The target was a DUF1844 domain-containing protein.

Target sequence: MAEEKDTTAAESSSGKKSDAQMAKDYEAAGKEAESVPLPKIDFSMFIFSLNSSVLVHLGILDDPATGEKTKNLAAAKQTIDILGMLEEKTRGNLTDQERDMLKHILYDLRMIYVKEVG

Starting binder sequence: QSFFSLLVEPFYTAIRVMRRFYDDVIDDDDDDDDDDDDDIMEKAYSKYIKKRKKILIKAGIIDDDDDDDDNKEYFDNLAELAKKFLKFYKALA

In silico complex, binder last:
């Protein structure tokens, strides 16, 4: 029964929120959504997903949704280039484990791509 | 390839790839009633790592018979990531 107080004077209709306040509002709204929360995705999981996509585009791993191995060398290269851009944009801001994983994945995928192109 | 396929679909692609390895374990071992979900998951990401090593050997990046301490942390980290995607798949099912 603490809902009829006029507590909105500081935040209603006055102006735009700071980035920090918007981030808090976003997290609060997500908690009020009552469905079972999905697992959190971290940077390494995102890198792993791009790695998987490259190997599928190279025809090396199967994607069950397509049922057919189809090489798309252009998409593979574009995805590898996205990983390279991520390495550059995150320089100095990764944990040692994240940095070493991304560097290792990039080297492997570039080598695999070169071998697949011939 | 659409922009959606490059950013959003890779995550679901990784889930489907790992589901394929999980299903392969079930097909190979379906009458072994003592395996619980954690054992099946461990076999699945172990199969994924074996496949990864074959890919790297074929590309000339690693040797088939080397005791490769430099790569053990890398493969352990990949196995942990594969395990996370299997857990994600199980949470959706």
């Amino acid at each position: 029964m603490a809902e009829e107080k006029d507590t909105t004077a500081a935040e209603s209709s006055s102006g735009k929120k700071s980035d920090a306040q918007m981030a808090k509002d976003y997290e609060a709204a997500g908690k009020e959504a009552e469905s079972v929360p999905l697992p959190k995705i971290d940077f390494s999981m995102f890198i792993f997903s791009l790695n998987s996509s490259v190997l599928v585009h190279l025809g090396i791993l199967d994607d069950p949704a397509t049922g057919e191995k189809t090489k798309n060398l252009a998409a593979a290269k574009q995805t590898i280039d996205i990983l390279g851009m991520l390495e550059e944009k995150t320089r100095g801001n990764l944990t040692d484990q994240e940095r070493d994983m991304l560097k290792h994945i990039l080297y492997d995928l570039r080598m695999i791509y070169v071998k697949e192109v011939g | 390839q659409s922009f959606f396929s490059l950013l959003v679909e890779p995550f679901y692609t990784a889930i489907r790839v790992m589901r394929r390895f999980y299903d392969d374990v079930i097909d190979d071992d379906d009458d072994d009633d003592d395996d619980d979900d954690d054992d099946i998951m461990e076999k699945a990401y172990s199969k994924y790592i074996k496949k990864r090593k074959k890919i790297l050997i074929k590309a000339g990046i690693i040797d088939d018979d080397d005791d490769d301490d430099d790569n053990k942390e890398y493969f352990d980290n990949l196995a942990e990531l594969a395990k996370k995607f299997l857990k994600f798949y199980k949470a959706l099912a």

All structures and binding effects were computed rather than measured, and could be mistaken.

## Round 1

The starting binder received p.Leu7Ile, p.Val17Gln, p.Ala59Arg and p.Phe85Gln. Its Phe85 had rested on target Met45 and Phe48, while the other three made only glancing contact. The variant was predicted to be much the weaker binder. Arg59 formed a salt bridge with target Glu116, but this may not have offset placing polar Gln85 on a hydrophobic patch.

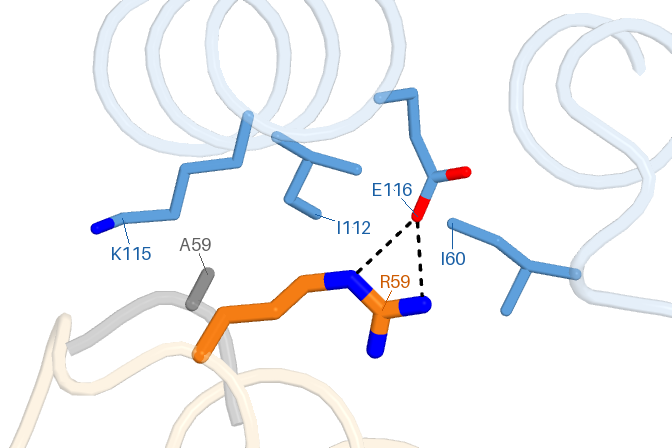
Binder p.Ala59Arg (old side chain gray, new orange) with target Ile60, Ile112, Lys115 and Glu116 (blue). Throughout, dashed lines are the polar contacts of just the one model drawn; the discussion ignores those that don't recur across predictions.

## Round 2

This round paired p.Tyr48Lys with p.Tyr74Phe. Binder Tyr48 had touched target Phe48, and Tyr74 had met target Met101, His104 and Ile105 while hydrogen-bonding to Asp108. The modelled grip was far looser than before. No reliable complex emerged; a charged lysine beside the target's Phe48 ring was a plausible cause.

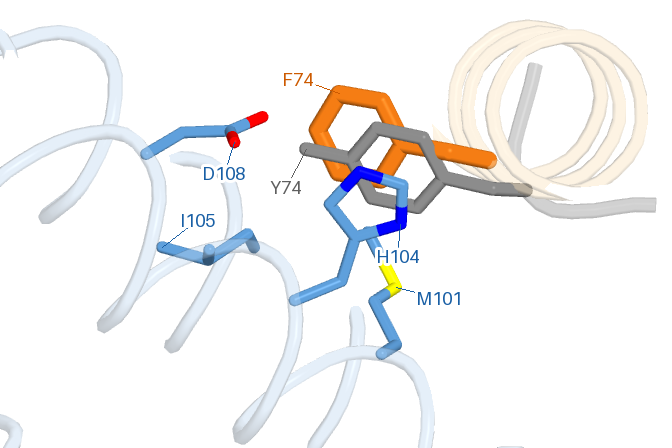
Binder p.Tyr74Phe with target Met101, His104, Ile105 and Asp108.

## Round 3

The substitutions were p.Arg52Met and p.Lys87Ile. Arg52 had made a hydrogen bond to target Asn51 and a salt bridge to Asp108; Lys87 had no lasting contact. The predicted result was an improvement, and the variant became the incumbent. Met52 settled against target Leu55 while Ile87 stayed uninvolved, suggesting that nonpolar packing suited position 52 better than charge, although neither substitution was tested alone.

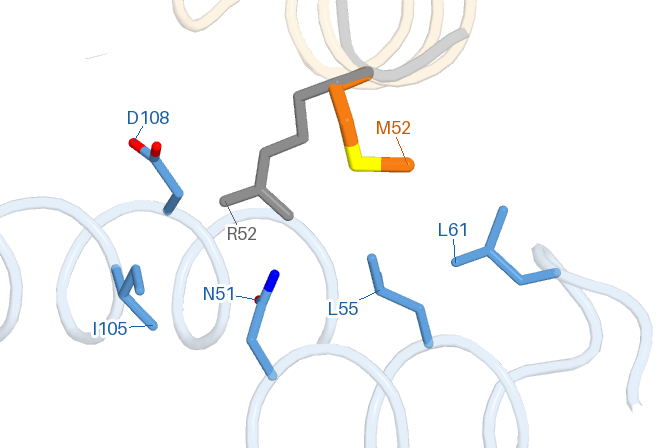
Binder p.Arg52Met with target Asn51, Leu55 and Asp108.

## Round 4

The incumbent received p.Phe21Tyr, p.Ile61Tyr, p.Leu78Gln and p.Lys84Tyr. Phe21 had grazed target Leu61, Ile61 had met target Asp108 and Met111, Leu78 had touched target Phe48, and Lys84 had paired with target Asp42. The variant was predicted to bind far worse. It could not be placed reliably, perhaps because hydrophobic packing and a salt bridge were disturbed together.

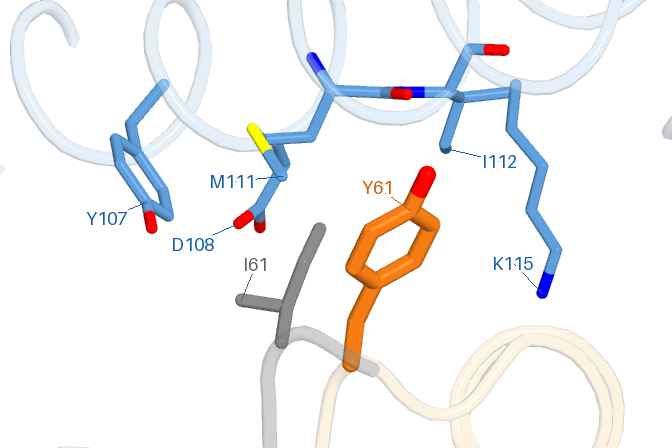
Binder p.Ile61Tyr with target Asp108, Met111 and Ile112.

## Round 5

A variant with p.Met41Ile and p.Leu81Gln was built from the incumbent. Met41 had no stable partner, whereas Leu81 had contacted target Ser44, Met45, Phe48 and Met101. Predicted binding was neither stronger nor weaker, and the incumbent stood. Gln81 kept all those partners except Met45, so the site apparently tolerated a polar side chain.

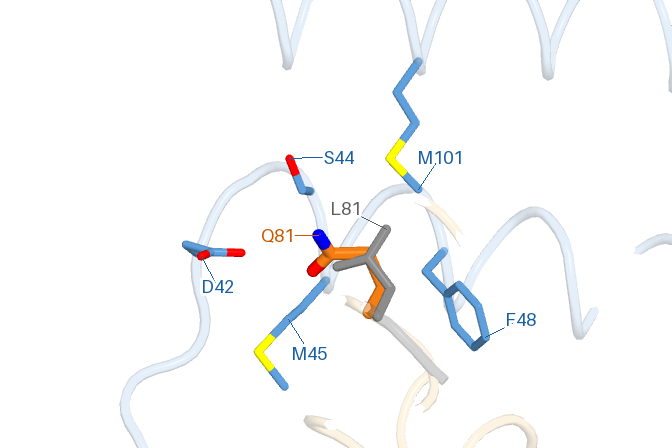
Binder p.Leu81Gln with target Ser44, Met45, Phe48 and Met101.

## Round 6

This round combined p.Phe11His, p.Arg16Lys, p.Tyr48Phe and p.Ala82Leu. Phe11 had lain against target Ile41, Phe46 and Ser49, Arg16 had paired with target Asp63, and the other two had touched target Phe48. The computed grip loosened greatly. His11 only brushed target Ser49, and the salt bridges to target Asp62 and Asp63 disappeared. Lost packing at position 11 or crowding at 82 may have contributed.

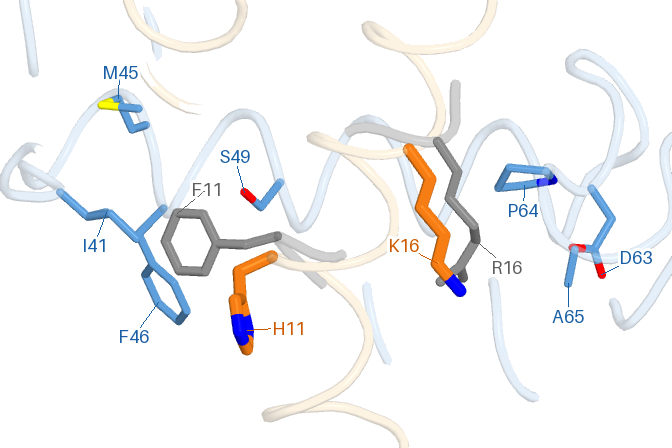
Binder p.Phe11His and p.Arg16Lys with target Ile41, Phe46, Ser49, Asp63 and Pro64.

## Round 7

The substitutions were p.Arg16Met, p.Val17Tyr, p.Ile55Met and p.Asn77Tyr. Arg16 and Val17 had faced the target loop around Asp62 and Asp63, Ile55 had touched target Ile60 and Ile112, and Asn77 had hydrogen-bonded to target Gln97. The prediction was a setback. Tyr17 and Tyr77 gained hydrogen bonds to target Asp62 and Ser44, respectively, but binder Met52 left target Leu55, possibly displaced by the new side chains.

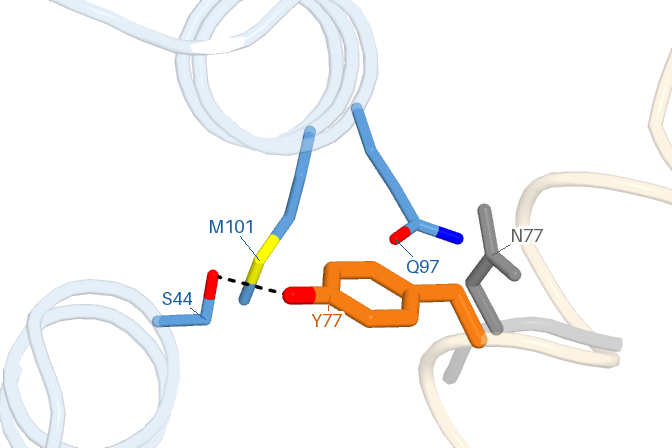
Binder p.Asn77Tyr with target Ser44, Gln97 and Met101.

## Round 8

The incumbent received p.Pro10Thr, p.Ala14Met, p.Arg16Tyr and p.Asn77Leu. Pro10 and Ala14 had both met target Ser49, while Arg16 and Asn77 had engaged target Asp63 and Gln97. The variant was expected to bind much worse. Met14 reached target Ser52, but binder Phe11 and Thr13 lost target Ser49 and Val56, as if extra bulk had shifted their helix.

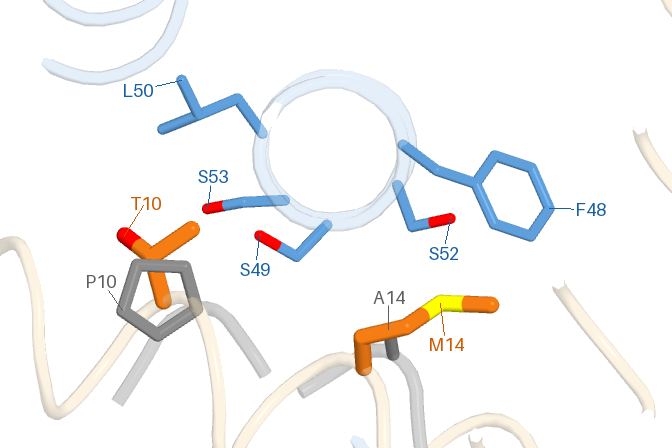
Binder p.Ala14Met and p.Pro10Thr with target Phe48, Ser49, Leu50, Ser52 and Ser53.

## Round 9

This variant carried p.Pro10Thr, p.Phe21Lys, p.Tyr48Val and p.Asn71Leu. Pro10 had touched target Ser49 and Leu50, and Tyr48 target Phe48; Phe21 and Asn71 had skimmed target Leu61 and His104. It was modelled as by far the weaker binder. Without a dependable complex, loss of the two aromatic rings remained a tentative explanation.

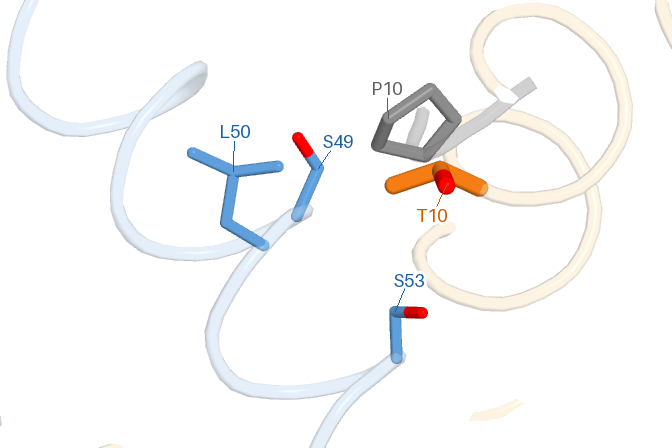
Binder p.Pro10Thr with target Ser49, Leu50 and Ser53.

## Round 10

The substitutions were p.Lys51Arg, p.Asn71Gln, p.Ala82Val and p.Phe85Met. Lys51 had leaned on target Leu61, Asn71 had grazed target His104, and Ala82 and Phe85 had shared target Phe48. The predicted grip was much looser. Val82 and Met85 kept their partners, Arg51 approached target Lys69, and the salt bridge to target Asp63 was lost. Charge repulsion or a poorer fit around target Phe48 could have been responsible.

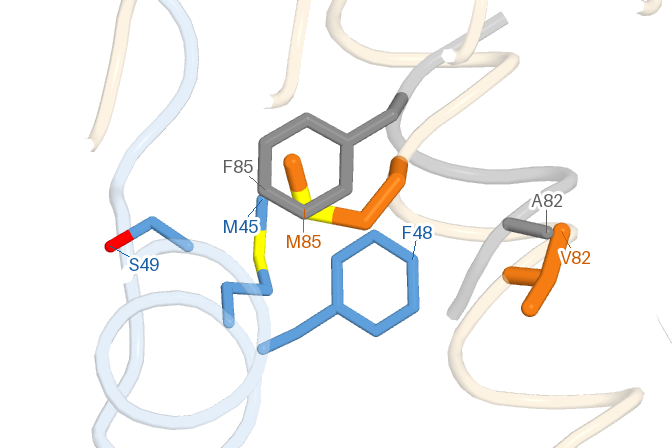
Binder p.Phe85Met and p.Ala82Val with target Met45, Phe48 and Ser49.

## Round 11

This round combined p.Arg16Gly, p.Asp32Ala, p.Asp70Glu and p.Leu81Gln. Arg16 had contacted target Asp63, Pro64 and Ala65, Leu81 had sat on the target's Phe48 patch, and neither aspartate had a steady partner. The computed outcome was an improvement, and all four were carried forward. Gly16 gave up the salt bridge, while binder Val17 closed onto target Leu61 and Pro64, and Met18 onto target Phe48. Since Gln81 had appeared neutral in round 5, removing the arginine may have allowed closer seating, though this was not isolated.

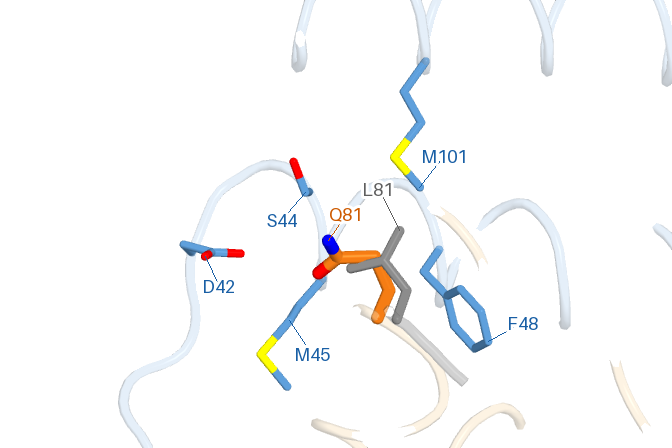
Binder p.Leu81Gln with target Ser44, Met45, Phe48 and Met101.

## Round 12

The new incumbent received p.Tyr74Arg and p.Asn77Asp. Tyr74 had covered target Met101, His104 and Ile105, and Asn77 had hydrogen-bonded to target Gln97. The variant was predicted to bind about as well and was not retained. Asp77 preserved the hydrogen bond, and a salt bridge from Arg74 to target Asp108 seemingly compensated for reduced packing.

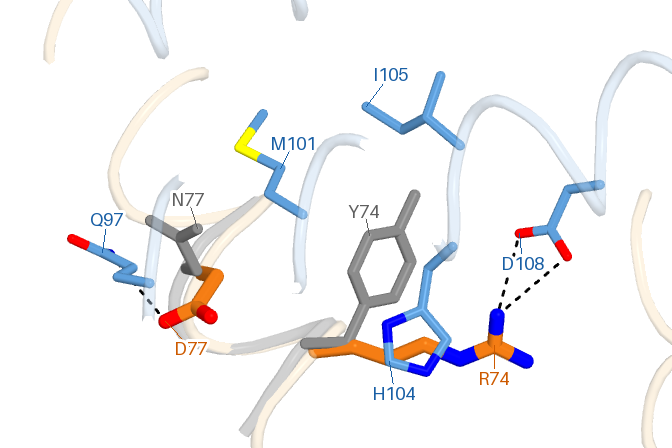
Binder p.Tyr74Arg and p.Asn77Asp with target Gln97, Met101, His104, Ile105 and Asp108.

## Round 13

A variant was built with p.Ala82Val and p.Phe85Val. Both original residues had touched target Phe48, and Phe85 also target Met45. It was the weaker binder in the prediction. Val85 no longer reached that methionine, and binder Ala14 lost target Phe48. The branched valines were probably too short at 85, too bulky at 82, or both.

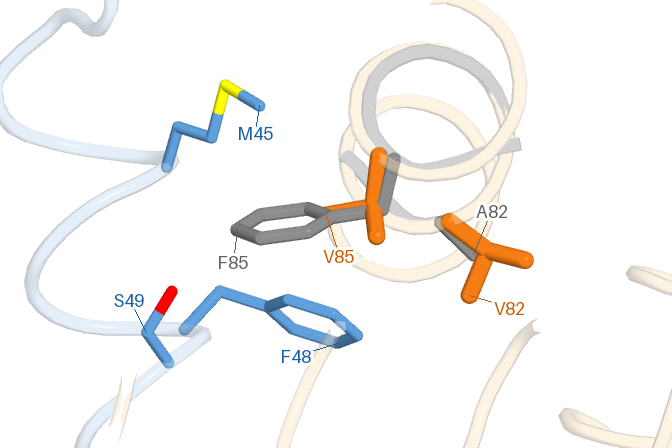
Binder p.Phe85Val and p.Ala82Val with target Met45, Phe48 and Ser49.

## Round 14

Here p.Asp27Lys accompanied p.Tyr74Arg. Asp27 had no persistent contact, while Tyr74 had rested on target Met101, His104 and Ile105. The modelled grip was no tighter or looser, leaving the incumbent in place. Lys27 found no partner, and Arg74 again made an apparently even trade of packing for pairing with target Asp108.

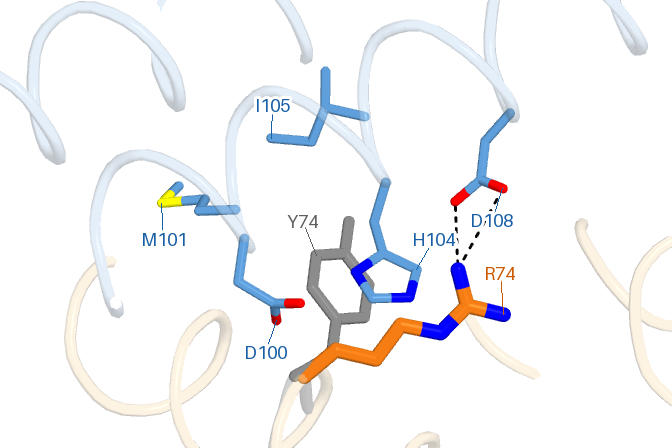
Binder p.Tyr74Arg with target Met101, His104, Ile105 and Asp108.

## Round 15

The substitutions were p.Phe11Trp, p.Val17Phe, p.Ala59Asp and p.Phe85Leu. In order, the original residues had touched target Ile41, Phe46 and Ser49; Leu61 and Pro64; Lys115; and Met45 and Phe48. The prediction was a large setback. Trp11 and Phe17 widened their contacts, but Asp59 lost the backbone hydrogen bond to target Lys115, and Leu85 lost target Met45. Those losses, or crowding by the larger rings, may have dominated.

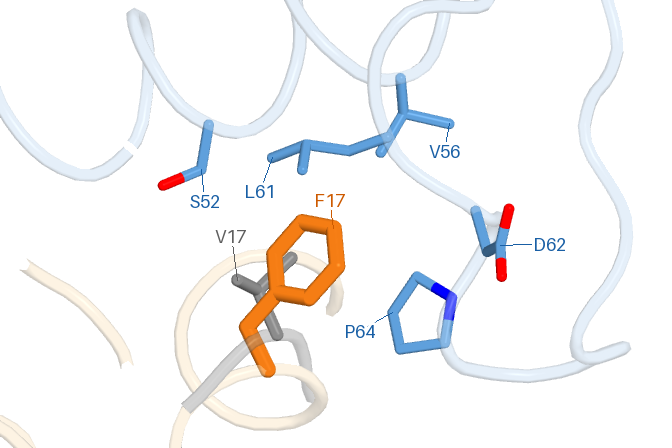
Binder p.Val17Phe with target Ser52, Val56, Leu61, Asp62 and Pro64.

## Round 16

This round paired p.Glu42Asp, at a position without steady contact, with p.Tyr74Arg, which replaced the ring lying on target Met101, His104 and Ile105. The variant was expected to bind about equally well and was set aside. Arg74 paired with target Asp108, and binder Glu70 hydrogen-bonded to target His104; such bonds may gain little where water competes.

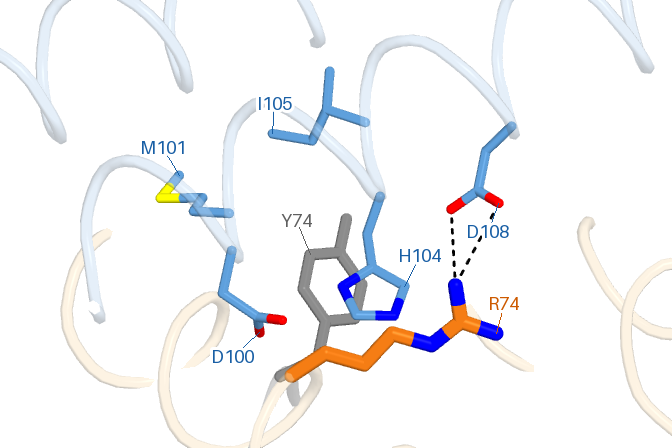
Binder p.Tyr74Arg with target Met101, His104, Ile105 and Asp108.

## Round 17

The incumbent received p.Ser2Asn, p.Phe11Tyr, p.Arg20Gly and p.Tyr74Phe. Ser2 had no regular partner, Phe11 had met target Ile41, Phe46 and Ser49, Arg20 had paired with target Asp62, and Tyr74 had lain around target His104. Predicted binding was neither stronger nor weaker, so the incumbent remained. Tyr11 kept its partners and Phe74 retained target His104 and Ile105, while the lost salt bridge appeared dispensable. Tolerance of Phe74 pointed to p.Tyr48Lys as the likelier liability in round 2.

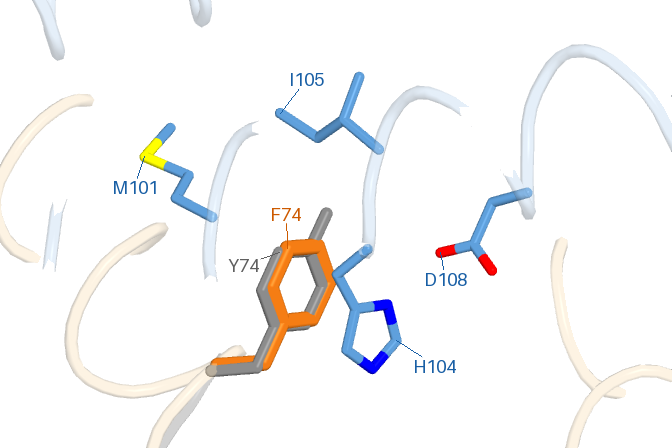
Binder p.Tyr74Phe with target Met101, His104, Ile105 and Asp108.

## Final design and target preferences

The best design came from round 11 and was predicted to bind far better than the start, with a confidently modelled interface. It carried p.Arg16Gly, p.Asp32Ala, p.Arg52Met, p.Asp70Glu, p.Leu81Gln and p.Lys87Ile.

Final binder sequence: QSFFSLLVEPFYTAIGVMRRFYDDVIDDDDDADDDDDDDIMEKAYSKYIKKMKKILIKAGIIDDDDDDDENKEYFDNLAEQAKKFLIFYKALA

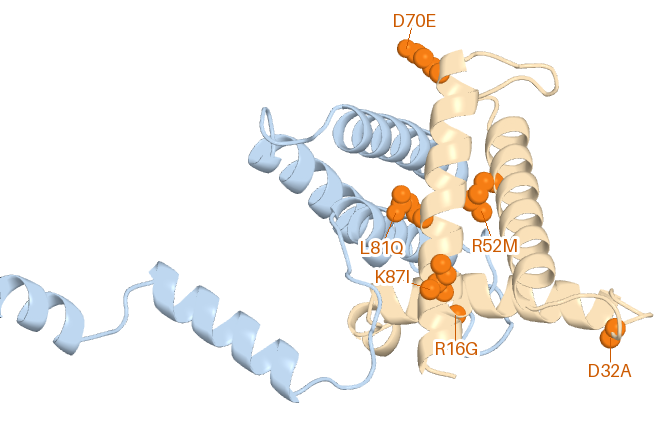
The final complex, with the target pale blue, the binder pale orange and side chains differing from the start as orange spheres.

The predictions favored a closely fitted, largely hydrophobic surface around target Phe48, supplied by binder Ala14, Met18, Tyr48, Leu78, Ala82 and Phe85, the last also covering target Met45. Around this core, they favored Pro10 against target Ser49 and Leu50, phenylalanine or tyrosine at 11 against target Ile41 and Phe46, compact Val17 beside target Leu61 and Pro64, and nonpolar Met52 on target Leu55. Binder position 74 accepted tyrosine, phenylalanine or arginine, and 81 accepted leucine or glutamine. The salt bridges from binder positions 16, 20 and 52 appeared expendable.

The predictions disfavored variants that replaced binder Tyr48 or Phe85, enlarged Ala14, Val17 or Ala82, or put a charge at 59. Because substitutions always came in groups, each of these assignments remained an inference.